# Side-chain changes in a nanobody designed against a YolD-like protein

Target, a YolD-like family protein from the Bacillus cereus group: MRTLRLCFGSEEKERIENILLCSLLSEEEILITYYEDGYLLSGYMTVVDIDPLNSAVICTDAFYNTMPLQFINIVNVK

Starting nanobody (VHH): QVQLVETGGGLVQPGGSLRLSCTASGFTFSSYRMNWVRQAPGKGLEWLSSISASGSITAYADSVKGRFTISRDNAKNTLYLQMNSLQPDDTAVYFCARLELWGEDGEGDYWGQGTQVTVSS

Predicted complex (target, then binder):
């Protein structure tokens, strides 16, 4: 199933990218809103790795589950 | 047309240093995040580092953190990778890349031809 296509301009993409990278560097939790299997979800997560070649970030949730998130599925970060 | 050209590769002894350069043309260099990626013989691609459009935010793979430094000079349309404490496992072709994180299946990615780095005694 193809998820929601991103309609962000370049400045919003860079903002999201920078917040994700700052989470990786600082080990601080951020709130990520994303699509998964057609559902819009939100959760506090820490970015623990990035995989730019596969257009993904690797995140750990509050229950210590590790999950990849595709950039194209990310709706917002804060 | 987007063009990325890497230079500065070569043969170096273990513990040595090299500085790679990547000259960009065909796009507004200062508006894009840039990356270094390498491919060791017989291996897949390994992302190494990225730098934000302004140069203010950098990130590194654990394998190179503390040894490699990414930088850019937007006035010269040039991306750099300073590589210190090189070891034989760093032997690879090194690529400059503008990666499109928000596309599908590598859509919108641009790569240079790569420059060979060989670390051998």
């Amino acid at each position: 199933m193809r998820t929601l296509r991103l309609c962000f301009g370049s400045e919003e993409k860079e903002r999201i990218e920078n917040i994700l990278l700052c989470s990786l560097l600082s080990e601080e939790e951020i709130l990520i809103t994303y699509y998964e299997d057609g559902y819009l979800l939100s959760g506090y997560m820490t970015v623990v790795d990035i995989d730019p070649l596969n257009s993904a970030v690797i995140c750990t949730d509050a229950f210590y589950n590790t999950m990849p998130l595709q950039f194209i599925n990310i709706v917002n970060v804060k | 047309q987007v063009q990325l050209v890497e230079t500065g590769g070569g043969l170096v002894q273990p513990g040595g240093s090299l500085r790679l350069s990547c000259t960009a043309s065909g796009f507004t260099f200062s508006s894009y995040r840039m990356n270094w990626v390498r491919q060791a013989p017989g291996k897949g691609l390994e992302w190494l580092s990225s730098i934000s459009a302004s140069g203010s935010i950098t990130a590194y793979a654990d394998s190179v953190k503390g040894r490699f430094t990414i930088s850019r000079d937007n006035a010269k349309n040039t991306l750099y990778l300073q590589m210190n404490s090189l070891q034989p496992d760093d032997t690879a072709v090194y690529f400059c890349a503008r990666l499109e994180l928000w596309g599908e299946d590598g859509e919108g990615d641009y790569w240079g031809q790569g420059t060979q780095v060989t670390v051998s005694s």

The site combined a helical face of the target, including K13, I16, E17, N18 and L21, with a hydrophobic patch at I50, P52 and L53, plus F8 and F71. The nanobody placed CDR1 and CDR2 against the helix and framework residues V37, W47 and W111 against the patch, while CDR3 reached both.

All structures and binding effects here come from computation rather than experiment. Numbering is sequential along each chain, not an antibody scheme, and every change was made in the nanobody.

## 1. I57R/W102E

In the starting design, I57 in CDR2 lay against target N18 and L21. W102 in CDR3 contacted target F8, K13, I16, E17 and F71, with a hydrogen bond to E17. The candidate ranked far lower than the start and could not be placed reliably on the target. Putting charges where hydrophobic side chains had been probably spoiled the fit, though the two effects cannot be separated.

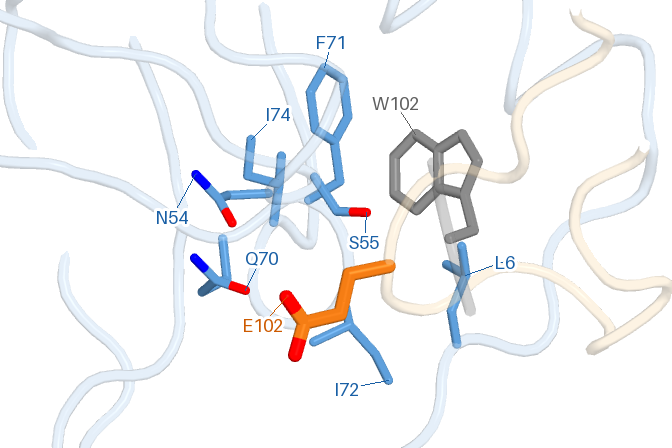
W102E laid onto the earlier design's pose, with the old side chain gray, the new one orange and target residues including N54, S55, F71 and I72 blue. In every panel, a dashed line is a polar contact in that particular model; the text goes by what most predictions agree on, which may be fewer bonds.

## 2. A53L

A53 in CDR2 only grazed target E14. With leucine there, the ranking was essentially unchanged, and the start remained the current lead. The longer side chain did rest against E14, but a hydrophobic contact with a charged residue may offer little.

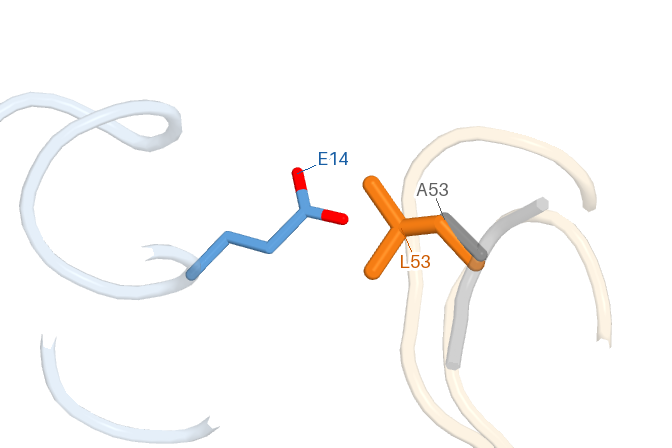
A53L beside target E14.

## 3. R33Y/G103Y

R33 in CDR1 formed a salt bridge with target E17 and a hydrogen bond to N18, while G103 in CDR3 brushed target S55. The pair underperformed in silico, and no dependable binding mode emerged. Either ring might have crowded the interface, or the loop might have needed glycine's flexibility.

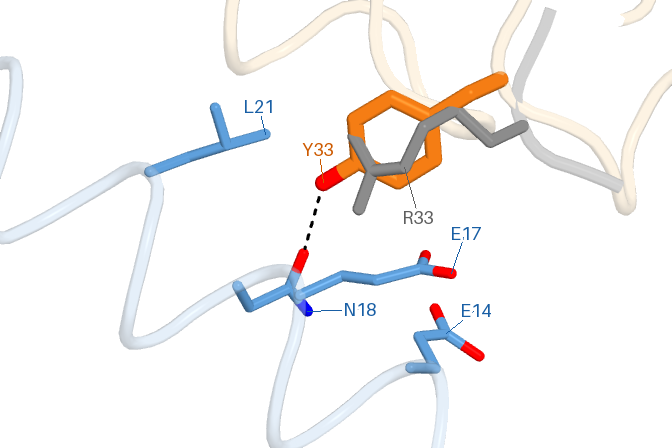
R33Y with target E14, E17, N18 and L21.

## 4. L99V

L99 in CDR3 sat against target P52. Valine brought a large predicted loss and left the nanobody's placement uncertain. It is shorter than leucine and branches closer to the backbone, so it may have failed to reach the proline or disturbed the base of the loop.

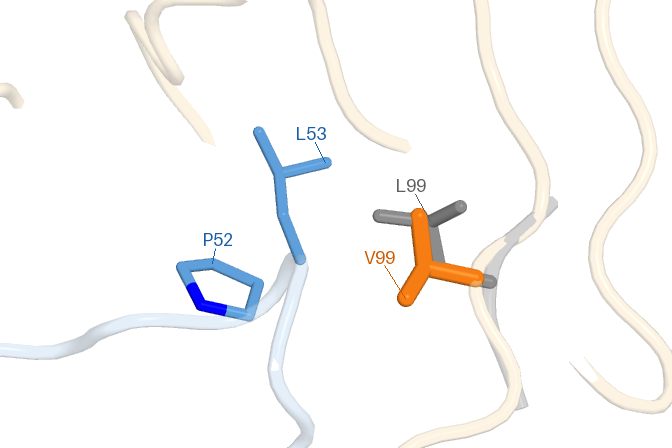
L99V next to target P52 and L53.

## 5. S52K

The nanobody's S52, in CDR2, made marginal contact with target E14 and N18. The lysine candidate ranked lower, and its model was too uncertain to assign contacts. Although lysine could in principle pair with E14, there may have been too little room for so long a side chain.

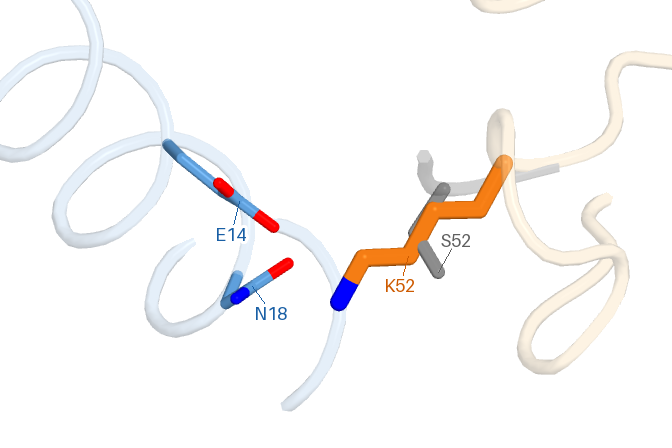
S52K near target E14 and N18.

## 6. L101G

L101 in CDR3 bridged target E17, P52 and F71. Glycine underperformed badly in silico, with no well-defined complex. Removing the side chain probably emptied the hydrophobic space between the proline and the phenylalanine, and may also have loosened the loop.

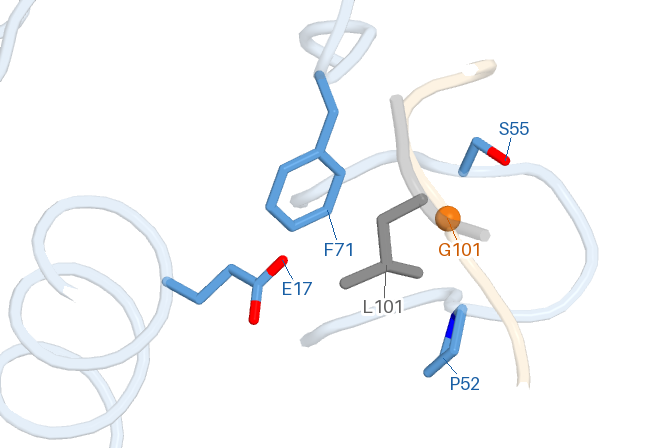
L101G laid onto the earlier design's pose, with target E17, P52, S55 and F71.

## 7. A53Y/L101S

These changes replaced A53, at the fringe of target E14, and L101, which touched target E17, P52 and F71. The result was a large predicted loss, without a trustworthy pose. Small, polar serine is a plausible cause given the glycine result, but the tyrosine's share is unknown.

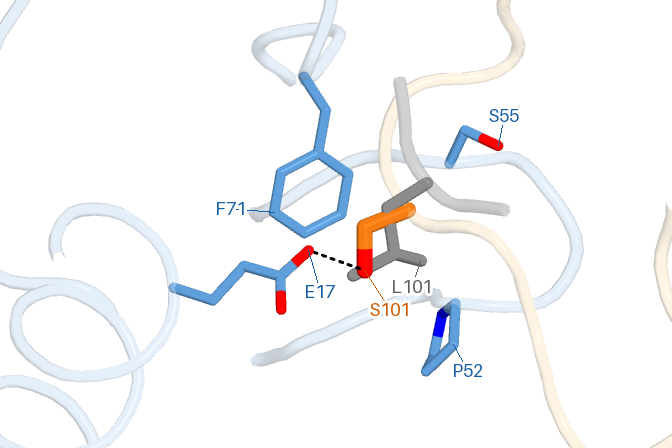
L101S among target E17, P52, S55 and F71.

## 8. D105P

D105 in CDR3 had no consistent contact with the target. Proline gave a predicted gain, and this candidate became the current lead. P105 met target N54, and nanobody L99 gained contact with target L53, while nanobody E104 eased away from target I72. Proline may have favored a useful loop shape, or removing the aspartate may itself have helped.

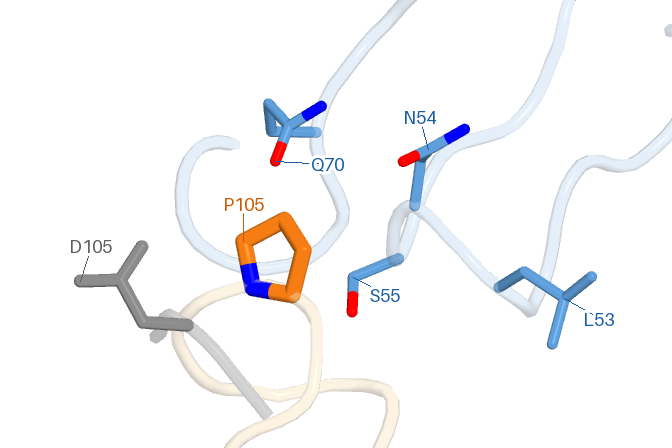
D105P with target L53, N54, S55 and Q70.

## 9. I57D/E104P

In the current lead, I57 leaned on target N18 and L21, and E104 only skimmed target S55 and I72. The candidate ranked far lower, and its contacts could not be established. Aspartate is a poor partner for a leucine surface, and a proline directly before P105 could have distorted CDR3. Either might account for the result.

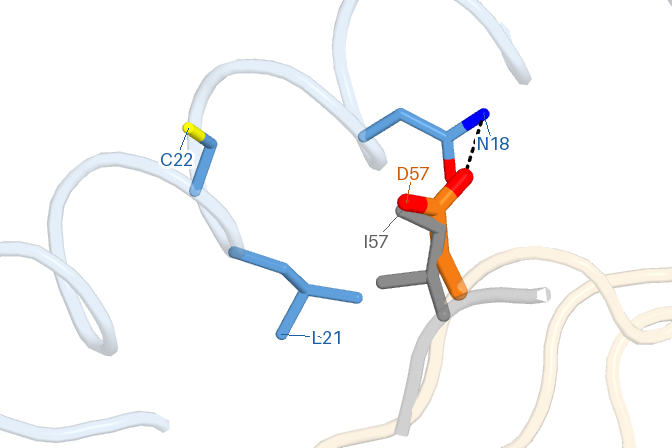
I57D facing target N18, L21 and C22.

## 10. R33L

R33 lay along target E17, forming a salt bridge with it and a hydrogen bond to target N18. Leucine outperformed arginine in silico and was carried forward with D105P. L33 made only light contact with target E17 and L21, but nanobody I57 now reached target C22 as well.

The arginine's polar bonds may not have repaid the cost of taking its charge out of water, and a more compact side chain perhaps let CDR2 settle against the helix. That would also fit the earlier predicted loss with bulky tyrosine here, although G103Y accompanied it.

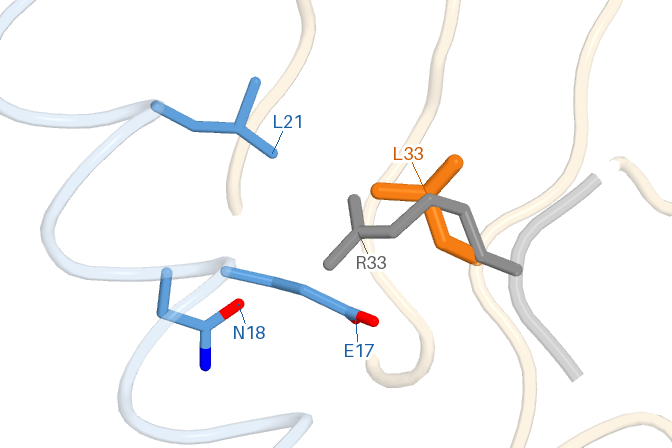
R33L beside target E17, N18 and L21.

## 11. I57Y/P105G

I57 covered target N18, L21 and C22, and P105 touched target N54. This candidate ranked higher and became the current lead, carrying R33L/I57Y/D105G relative to the start.

Y57 kept the isoleucine's contacts and extended to target L25, whereas G105 had no lasting contact. Nanobody L33 also settled against target E17, and nanobody A59 against target I50. Broader coverage of the helix by the ring is a plausible explanation, but glycine may have helped by relaxing CDR3, and neither change was tested alone.

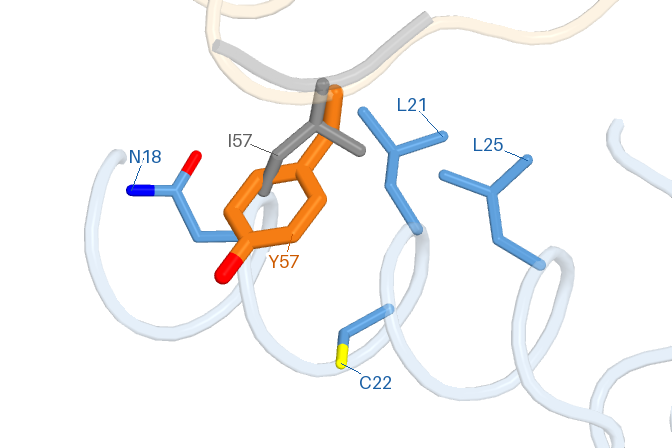
I57Y along target N18, L21, C22 and L25.

## 12. Y57F/L101Y

Y57 spanned target N18, L21, C22 and L25, while L101 sat among target E17, P52 and F71. Together the changes produced a large predicted loss. F57 no longer reached L25, Y101 kept P52 and F71 but lost E17, and nanobody L99 parted from target L53. A ring at position 101 may have been too bulky, shifting its neighbors.

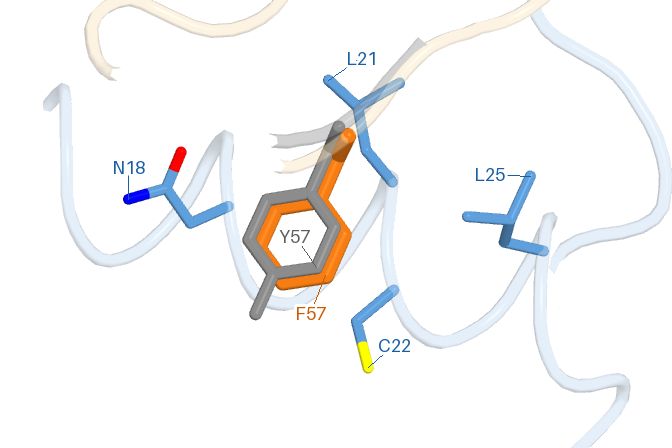
Y57F with target N18, L21, C22 and L25.

## 13. W102L

W102 nestled among target F8, K13, I16 and F71 and hydrogen-bonded to target E17. The leucine candidate ranked far lower than the current lead. It still touched all those residues, but the hydrogen bond was gone, as was the contact between nanobody A59 and target I50. Leucine has neither the indole's broad face nor its NH donor, so it probably filled the same site less well.

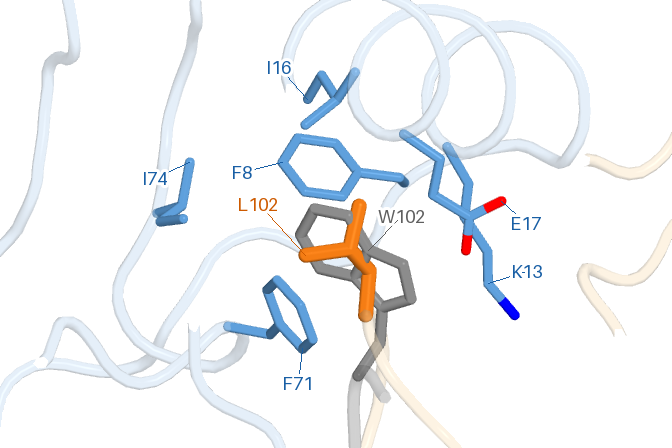
W102L among target F8, K13, I16, E17 and F71.

## 14. W102Y

Tyrosine replaced the same tryptophan, which had contacted target F8, K13, I16 and F71 and bonded to E17. The predicted loss was large. Y102 touched F8, K13, E17 and F71 but missed I16, and its hydrogen bond went to the backbone of K13. A new salt bridge between nanobody E100 and target K13 did not compensate. The site appeared to need the indole's particular size and donor position.

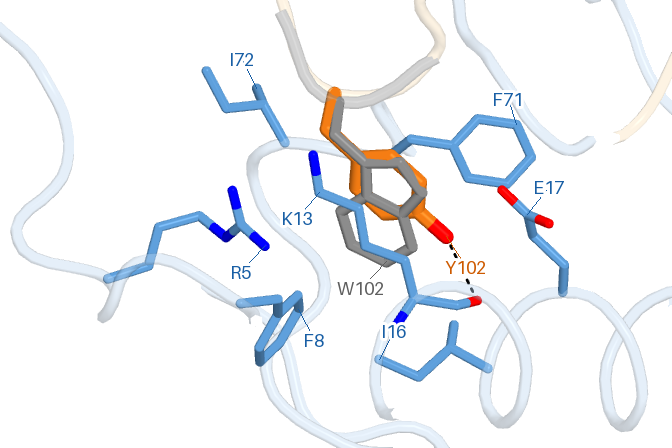
W102Y with target residues including F8, K13, I16, E17 and F71.

## 15. L101V

L101 occupied the space between target E17, P52 and F71. Valine underperformed in silico. It retained P52 and F71 and traded E17 for target S55, while the backbone hydrogen bond from nanobody E100 to S55 disappeared. Alongside the glycine, serine and tyrosine candidates, this suggested a space suited to leucine's length and shape.

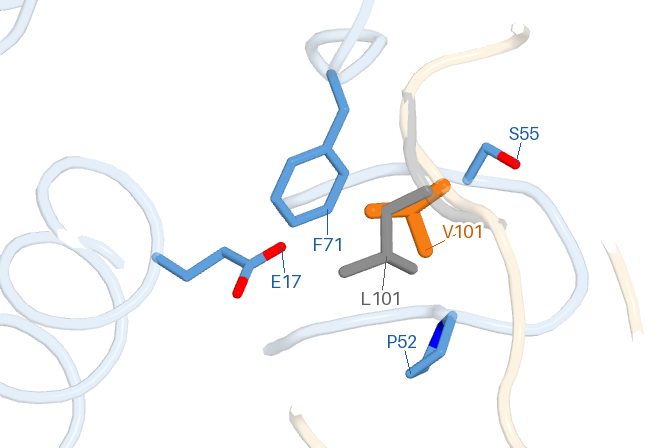
L101V among target E17, P52, S55 and F71.

## 16. Y57F

This change removed only the hydroxyl of Y57, which lay across target N18, L21, C22 and L25. The candidate ranked about level with the current lead, so tyrosine stayed. Phenylalanine preserved the same contacts, suggesting that the ring mattered more than the hydroxyl. It also pointed to L101Y as the likely source of the predicted loss in candidate 12.

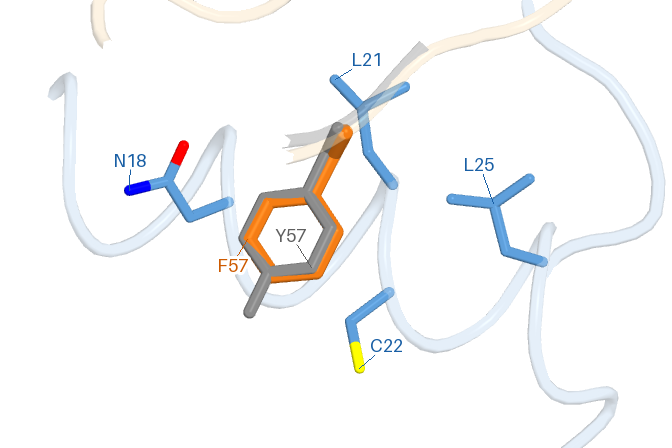
Y57F against target N18, L21, C22 and L25.

## 17. Y57D/A59T

Y57 covered target N18, L21, C22 and L25, and its CDR2 neighbor A59 touched target I50. The pair underperformed by a wide margin in silico. D57 kept only L21 and L25, while T59 contacted target L21 and L24 instead of I50. A small charged group probably suited this largely hydrophobic stretch poorly, though the threonine may have contributed.

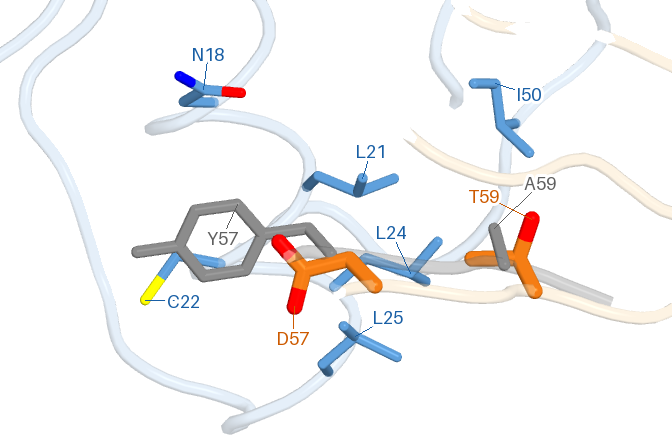
Y57D/A59T with target N18, L21, C22, L24, L25 and I50.

## The top-ranked design

Candidate 11, carrying R33L/I57Y/D105G, was the best overall. It ranked far higher than the start, and its interface was predicted with confidence.

Final sequence: QVQLVETGGGLVQPGGSLRLSCTASGFTFSSYLMNWVRQAPGKGLEWLSSISASGSYTAYADSVKGRFTISRDNAKNTLYLQMNSLQPDDTAVYFCARLELWGEGGEGDYWGQGTQVTVSS

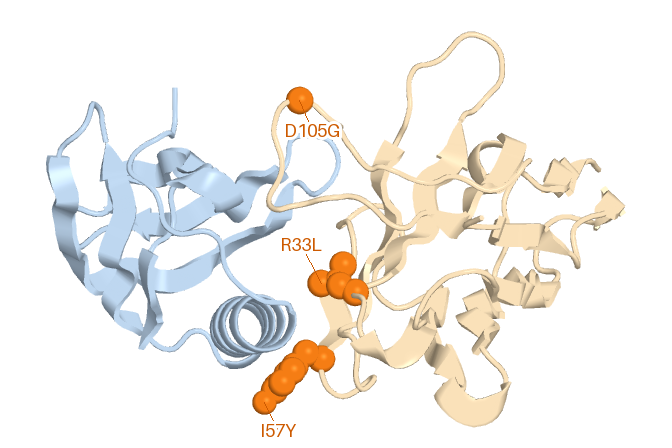
The whole final complex, with the target pale blue, the nanobody pale orange and the side chains that differ from the start as orange spheres.

## What this target wants from a binder

The predictions favor a closely fitted hydrophobic core in CDR3. That means leucine at 99 against target P52 and L53, leucine at 101 between target E17, P52 and F71, and tryptophan at 102 among target F8, K13, I16 and F71, hydrogen-bonded to E17. Framework V37, W47 and W111 cover the patch around target L53 in the model, although they were never varied.

Along the target helix, the predictions favor an aromatic ring at nanobody position 57, either tyrosine or phenylalanine, and leucine over a salt-bridging arginine at 33. Position 53 tolerates leucine. Position 105 need not touch the target, and the higher-ranked designs had proline or glycine there in place of aspartate.

The changes to avoid, by these predictions, are shortening L99 or L101, replacing W102 even with leucine or tyrosine, and placing lysine at 52. A charge at 57 and a bulky ring at 101 also look unfavorable, though that evidence comes from paired changes.